The target was a Cupin_2 domain-containing protein from Hyphomicrobiales.

Target sequence: MPQFGRDDPSYDIADLRDYDLPPEAPALAQGLFRFNGINLRHCVIENGATDWLRHVDSDALFQVLDGELLVDLRLPDDAGIRNIVVKAGQVISIHAGVEHRTYSHGRAVLLVMDALAA

Starting nanobody, numbered sequentially along the chain: QVQLVESGGGLVQPGGSLRLSCAASGSTFSSYIMGWYRQAPGKQRELVAHIFSDGFPIYADSVKGRFTISRDNAKNTVYLQMNSLKPEDTAVYYCNERDPSDLGYGYNGGGPGTSWGQGTQVTVSS

A model of the two together, with the target as the first chain:
């Protein structure tokens, strides 16, 4: 995505509204900024999915701006899978080390935050 | 280098069934999300279904209840069983393999490593 002009070094601003996905892409994630060691990404997904992930040194935070995000957590020691629905207006924080996958049925708009190295 | 070969397309009457196969070579297939997409003439390619590495599926609304995606990791093959076919299902069907990315949040949006097959034609016509 092209950047808007940079005519004031005092701040950064980004539009978190929905936008069209490219062809063949069920999702697009765009880096916005990094502040205080936290990466911010804006994601638009439509039936999009990640497979199982685990971040050993970062929490992951998902704010749902529109639609719903489905989150599965894989519990330790074969205790099973926790299924969570995160609705628009909600936020979920997944703690470091917790194995998770996230997906949508239909369209969802997210802000995603983590402290992974840039 | 991943290579994907689709097969199983053909001409079928409305209400009929077809089973598509996609054989993958040159990858660690069992670690990757696989997907089926379709493209009708003059339209953009659209998602039909994803399948996670552990076999969990996600479907587009237009095919839910009629199509079933499955995978056989021992054979490096993903399948699409298409039942109750309609004329609007007419398209070239492509499979793809998407690295889920250790960055995590591309949501199968495909980095430069997304691999596509050549496609197989499905025609639903009376």
């Amino acid at each position: 995505m092209p950047q808007f002009g940079r005519d004031d070094p005092s701040y950064d601003i980004a539009d978190l509204r929905d936008y069209d996905l490219p062809p063949e892409a069920p999702a697009l994630a765009q880096g916005l900024f990094r502040f205080n060691g936290i990466n911010l990404r804006h994601c638009v997904i439509e039936n999009g999915a990640t497979d199982w992930l685990r971040h050993v040194d970062s929490d992951a935070l998902f704010q749902v701006l529109d639609g719903e995000l489905l989150v599965d957590l894989r519990l330790p020691d074969d205790a099973g899978i926790r299924n969570i629905v995160v609705k628009a207006g909600q936020v979920i924080s997944i703690h470091a080390g917790v194995e998770h996958r996230t997906y949508s049925h239909g369209r969802a708009v997210l802000l995603v935050m983590d402290a992974l190295a840039a | 280098q991943v290579q994907l070969v689709e097969s199983g397309g053909g001409l079928v009457q409305p209400g009929g069934s077809l089973r598509l196969s996609c054989a993958a070579s040159g990858s660690t297939f069992s670690s990757y999300i696989m997907g089926w997409y379709r493209q009708a003439p003059g339209k953009q390619r659209e998602l039909v279904a994803h399948i996670f590495s552990d076999g969990f599926p996600i479907y587009a609304d237009s095919v839910k209840g009629r199509f079933t995606i499955s995978r056989d990791n021992a054979k490096n093959t993903v399948y699409l069983q298409m039942n109750s076919l309609k004329p609007e299902d007419t398209a070239v069907y492509y499979c793809n393999e998407r690295d889920p990315s250790d960055l995590g949040y591309g949501y199968n949006g495909g980095g430069p490593g997304t691999s596509w097959g050549q496609g197989t034609q499905v025609t639903v016509s009376s």

All structures and binding outcomes here come from a prediction model, and none was measured in an assay.

The first variant changed the binder's F to I at position 52, S to A at 53 and G to R at 109. Predicted affinity fell sharply, and no reliable pose emerged. In CDR2, F52 had packed against the target's A49, T50, D51, R101 and Y103, while S53 hydrogen-bonded to target D51 through both backbone and side chain. Alanine lacks that hydroxyl, one plausible cost among the three changes.

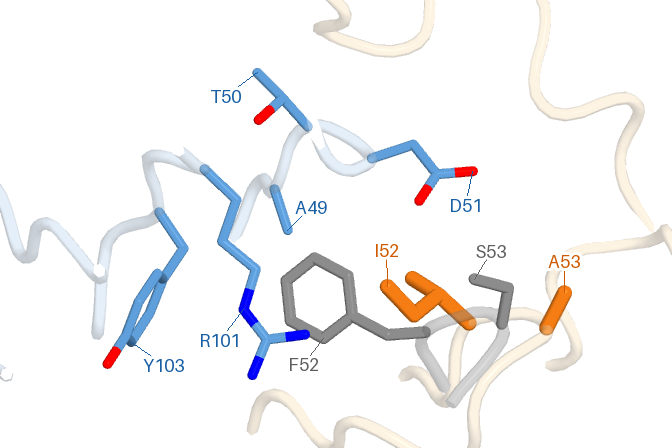
F to I at 52 and S to A at 53 near target D51, R101 and Y103, with old side chains gray, new ones orange and target residues blue. Throughout, dashed lines are the polar contacts of just the one model drawn; the text counts only contacts that most of the models share.

Changing F to W at position 56 and I to D at 58 was expected to hurt. Both CDR2 residues had rested on the target's Y103. The variant's placement was uncertain, but a charged aspartate probably suited that aromatic surface poorly.

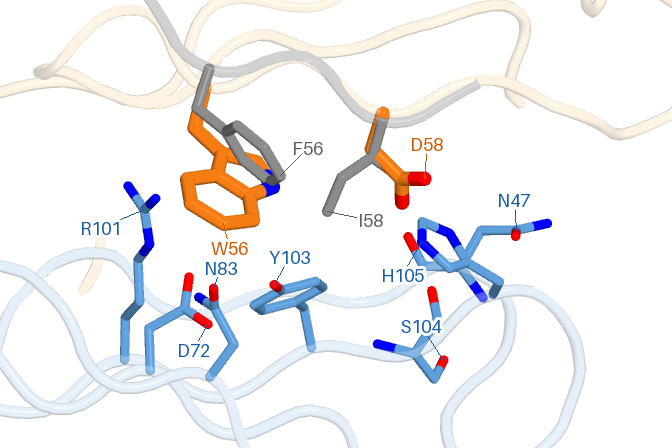
Changes F to W at 56 and I to D at 58, overlaid on the earlier pose near target R101, Y103 and H105.

With Y to L at position 107 and N to D at 108, the variant underperformed in silico and had no dependable pose. In CDR3, Y107 had nestled among target residues including A27, C43, I45 and L110, and hydrogen-bonded to T102. Leucine offers neither its ring nor its hydroxyl. Binder N108 had only grazed target P26.

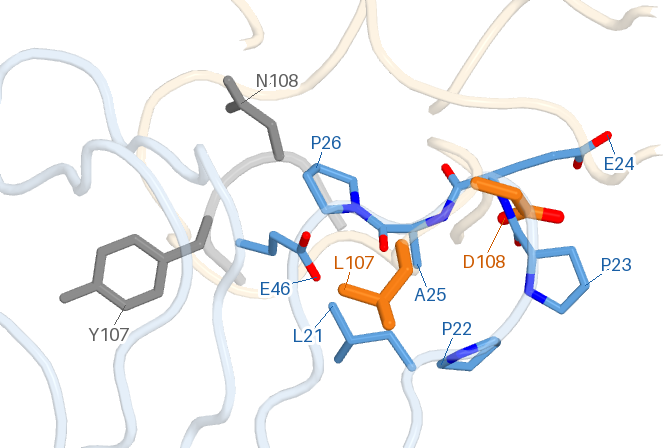
Changes Y to L at 107 and N to D at 108, overlaid on the earlier pose near target E24, A25 and P26.

Next came F to L at position 52 and P to S at 100, and predicted affinity rose. Of the phenylalanine's target contacts, L52 kept only D51, which S100 also touched, as the proline had. Binder Y107 lost its packing with target A49, T50 and T102. These losses do not explain the gain, though removing a proline may have let CDR3 settle differently. This became the best design so far.

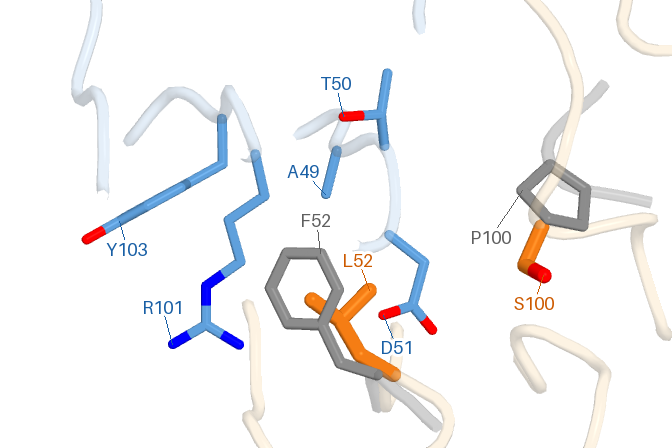
F to L at 52 and P to S at 100, beside target T50, D51 and R101.

The modelled interface deteriorated with Y to S at position 59 and Y to F at 105. Binder Y59 had brushed target N47, whereas serine made no lasting contact. F105 lay against target V112 instead of skimming A27, T50 and T102. Either the lost ring at 59 or the lost hydroxyl at 105 could have mattered.

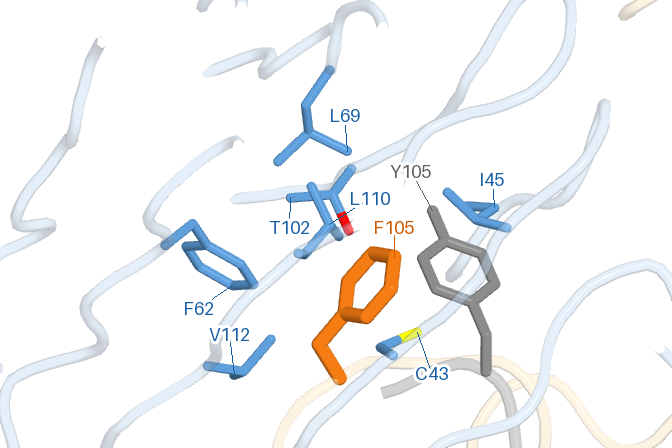
Y to F at 105 near target F62, L110 and V112, with the old binder overlaid on the new pose.

Changing S to N at position 53 and I to K at 58 gave much lower predicted affinity, with no trustworthy pose. Asparagine may have been too long to reproduce serine's hydrogen bonding to target D51. Lysine meanwhile put a charge where isoleucine had packed against target N47 and Y103.

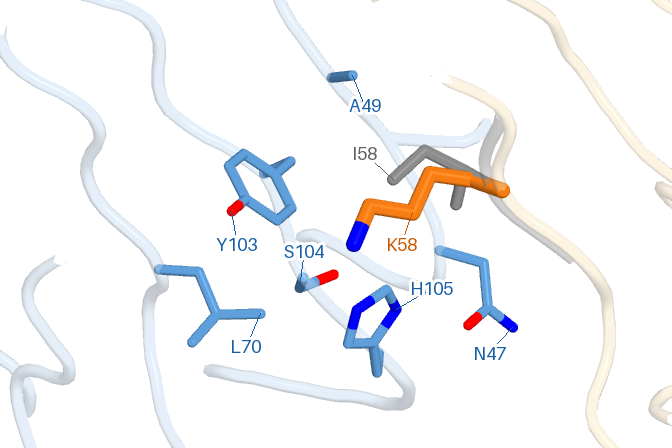
I to K at 58, overlaid on the earlier pose near target N47, Y103 and H105.

A variant with D to W at position 54 and G to F at 106 underperformed badly in silico and could not be placed reliably. Tryptophan cannot form the salt bridge that D54 made with target R101. Phenylalanine also added bulk to CDR3 where glycine had just reached target L28 and A29.

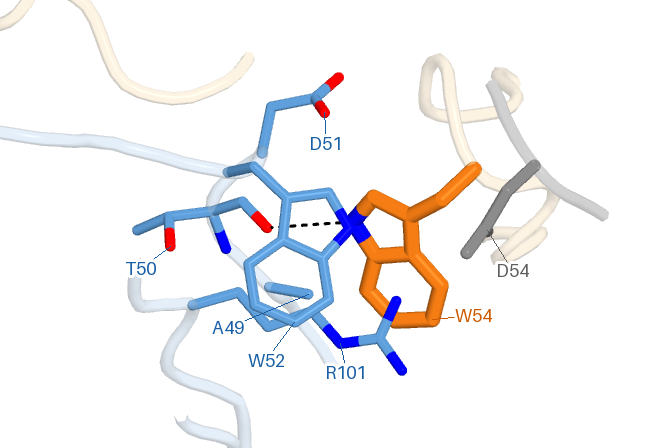
D to W at 54, near target D51, W52 and R101.

Replacing I with A at position 58 and R with L at 98 was expected to hurt greatly. The pose was unresolved, but the chemistry suggested two costs. Alanine has little reach toward the target's N47 and Y103, and leucine's side chain cannot donate R98's hydrogen bond to the backbone of target A49.

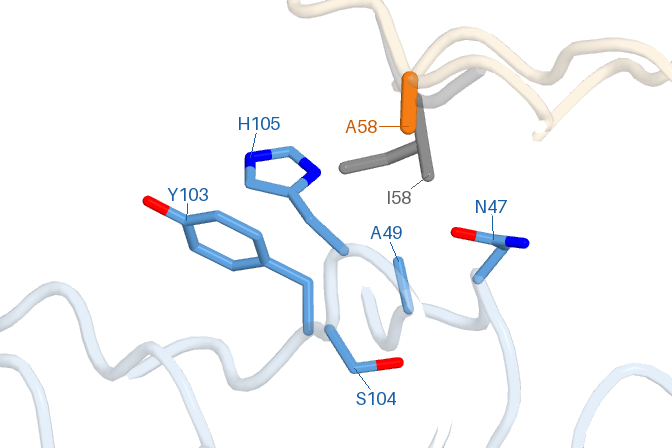
I to A at 58, overlaid on the earlier pose near target N47, A49 and Y103.

Predicted affinity was lower with S to I at position 101 and Y to F at 105. Both side chains found new target partners: P26 and A27 for I101, and H55, S58, D114 and L116 for F105. However, binder S53 lost its backbone hydrogen bond to target D51, which may have outweighed the added packing.

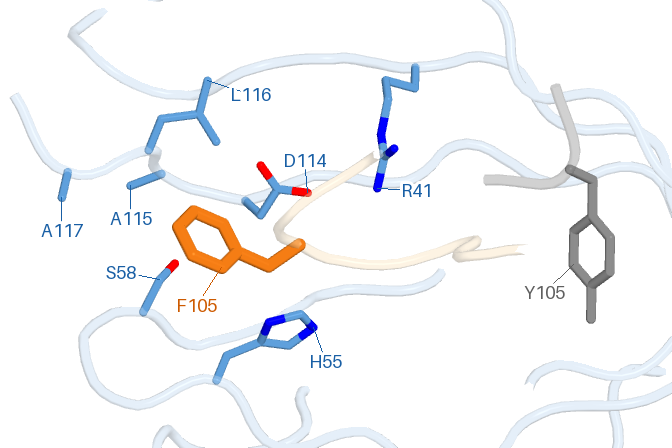
Y to F at 105 near target H55, D114 and L116, with the old binder overlaid on the new pose.

Two conservative changes, D to N at position 54 and Y to F at 107, sent predicted affinity down steeply and left the pose in doubt. Asparagine keeps aspartate's shape without the charge that paired with target R101, suggesting that the charge mattered. Y107, by now against target R41, lost its hydroxyl too, so neither effect was isolated.

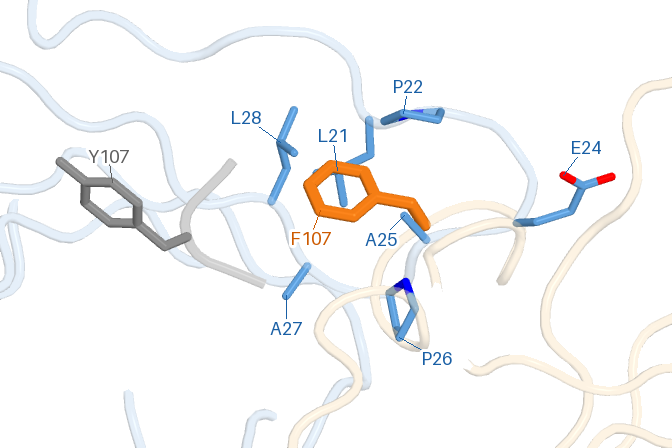
Y to F at 107, overlaid on the earlier pose near target P22, P26 and L28.

Combining I to L at position 58, Y to H at 59 and Y to N at 107 made the modelled interface deteriorate severely, with no clear pose. Leucine branches differently from isoleucine and may have fitted target N47 and Y103 less well. The other changes removed tyrosines that had touched target N47 and R41.

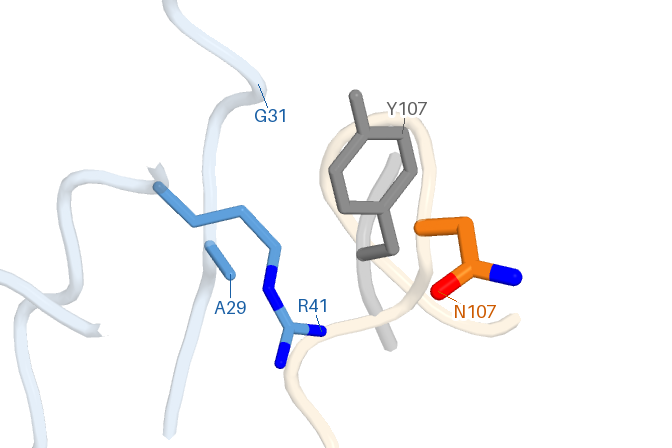
Y to N at 107, near target A29, G31 and R41.

On its own, L to Y at position 103 left predicted affinity about the same. The CDR3 leucine had no stable partner, while tyrosine packed among target residues including L53, F62 and V112 and hydrogen-bonded to H55 and H100. These added contacts brought no evident benefit, and the change was not kept.

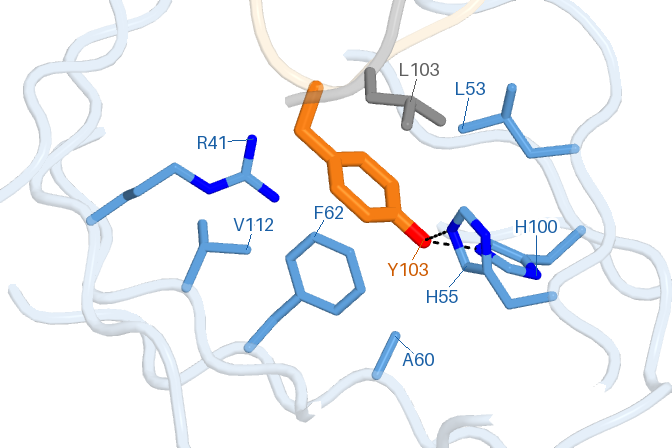
L to Y at 103, among target L53, H55, F62 and H100.

Predicted affinity dropped heavily with F to D at position 56, G to N at 104 and Y to W at 105, and the model found no convincing pose. Aspartate removed the nonpolar surface that had covered target R101 and Y103. The other changes enlarged CDR3 residues that had touched the target only lightly, possibly crowding the loop.

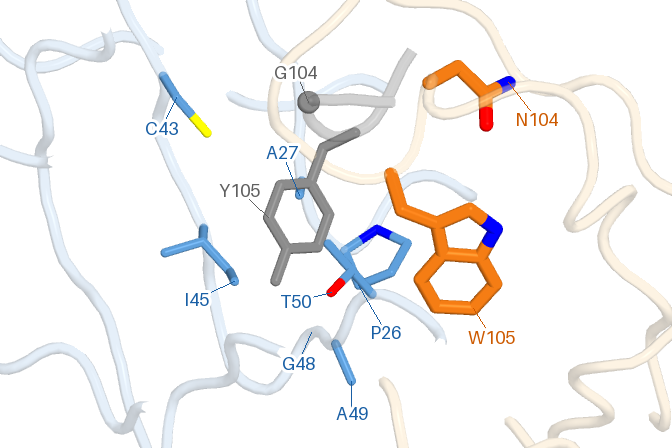
G to N at 104 and Y to W at 105, near target P26, A27 and T50.

A single change, F to L at position 56, outperformed the best design so far in silico. Leucine kept the packing against target R101 and Y103, so an aromatic ring was unnecessary. Binder L52 gained contact with target A49 and R101, and Y105 hydrogen-bonded to target H55. The smaller side chain may have let CDR2 sit more snugly, and it was carried forward.

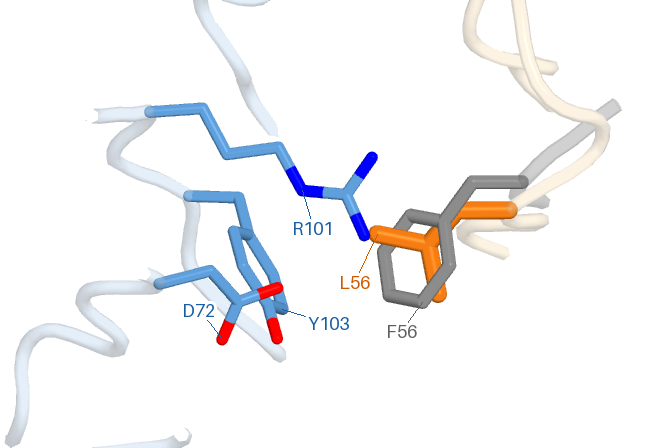
F to L at 56, beside target D72, R101 and Y103.

Pairing D to G at position 102 with L to Y at 103 made little difference to predicted affinity. Binder G102 grazed target T50, while the new tyrosine packed against target A29, C43, T50 and F62 and hydrogen-bonded to T102. Binder Y105 lost its hold on target H55 and F62, so the loop apparently traded one set of contacts for another. Neither change was retained from this variant.

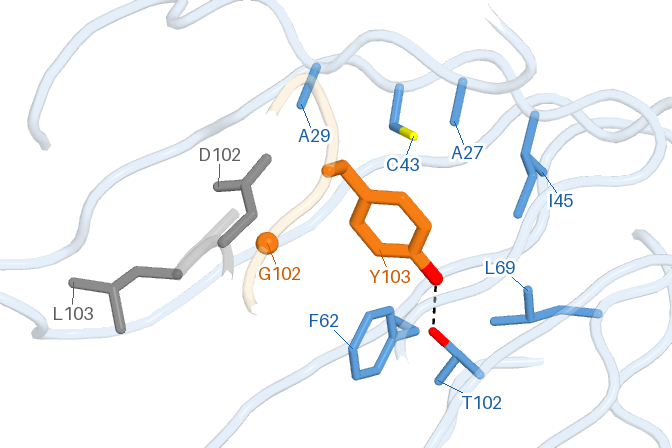
D to G at 102 and L to Y at 103 near target C43, F62 and T102, with the old binder overlaid on the new pose.

With Y to K at position 32, D to G at 102 and G to D at 104, the modelled interface improved. Position 32, in CDR1, had no steady contact before or after, and G102 and D104 touched the target only lightly. Elsewhere, binder H50 gained target G48, L103 gained C43, and Y105 left H55 and F62 for P26. Moving the glycine and the charge may have reshaped CDR3, though no change could be credited alone. All three entered the best design so far.

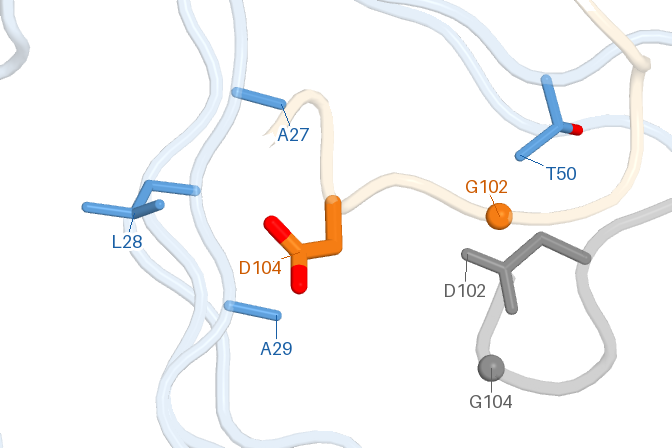
D to G at 102 and G to D at 104 near target A27, A29 and T50, with the old binder overlaid on the new pose.

Changing I to A at position 33 and Y to I at 107 lowered predicted affinity greatly. I33, in CDR1, had packed against target T50 and D51, and Y107 against target P22 and L28. Neither smaller replacement held a contact, and a new hydrogen bond from binder D54 to target W52 evidently did not compensate.

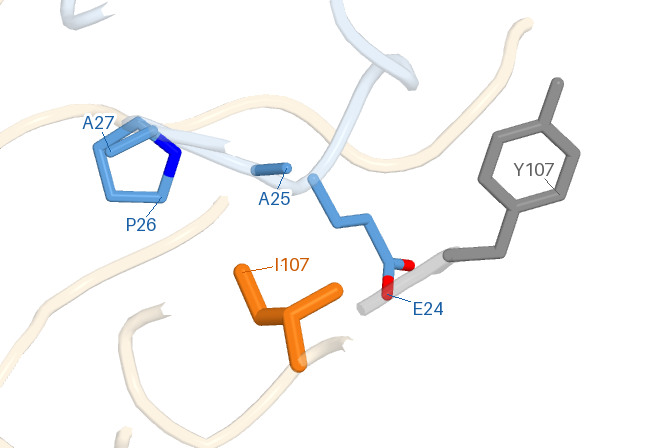
Y to I at 107 near target E24, P26 and A27, with the old binder overlaid on the new pose.

Together, L to D at position 56, Y to H at 105 and G to I at 109 were expected to hurt substantially. D56 formed a salt bridge with target R101 but sat close to the like-charged target D72. Binder H105 lay against target L116, giving up tyrosine's hydrogen bonds to the backbone of target A27 and A49. Although I109 reached target A27, I45 and T50, the pose shifted and binder L52 lost target A49 and D51.

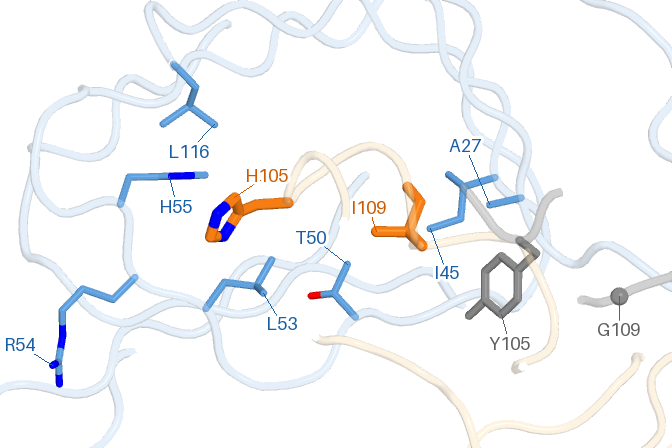
Y to H at 105 and G to I at 109 near target A27, I45 and L116, with the old binder overlaid on the new pose.

The best design overall carried K32, L52, L56, S100, G102 and D104. Its predicted affinity was far higher than the starting nanobody's, and its interface was modelled with confidence.

Final sequence: QVQLVESGGGLVQPGGSLRLSCAASGSTFSSKIMGWYRQAPGKQRELVAHILSDGLPIYADSVKGRFTISRDNAKNTVYLQMNSLKPEDTAVYYCNERDSSGLDYGYNGGGPGTSWGQGTQVTVSS

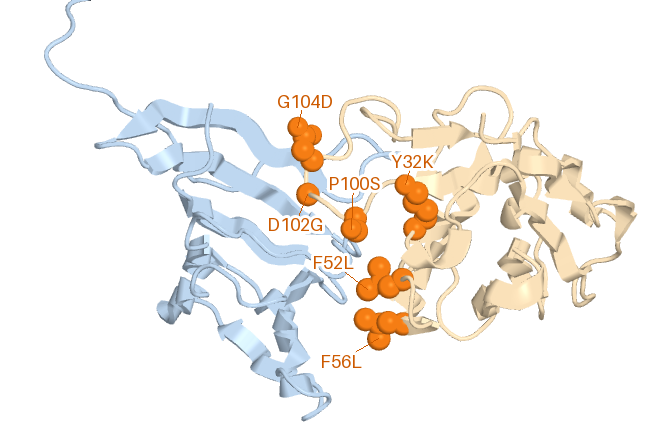
The whole final complex, with the target pale blue, the binder pale orange and side chains that differ from the start as orange spheres.

For this target, the predictions favored a CDR2 with polar anchors and moderately sized nonpolar side chains. Binder S53 hydrogen-bonded to target D51, and acidic D54 paired with target R101. Around them, L52, L56 and I58 covered target A49, R101 and Y103, while I33 packed against target T50 and D51. Leucine at 56 was the only gain traced to a single change. Binder framework positions 44 to 47 and H50 extended the interface to target P23, E24, P26 and N47.

In CDR3, the predictions favored S100 against target D51 and tyrosines at 105 and 107, which ended up along the target's stretch from P22 to L28. This loop's contacts shifted often, so its exact placement was less certain.

The predictions argued against charge at binder positions 56 and 58, and against replacing S53, D54, I58 or either of those tyrosines, although each was tested only alongside other changes. Extra contacts alone were not enough: tyrosine at binder position 103 added them without raising predicted affinity.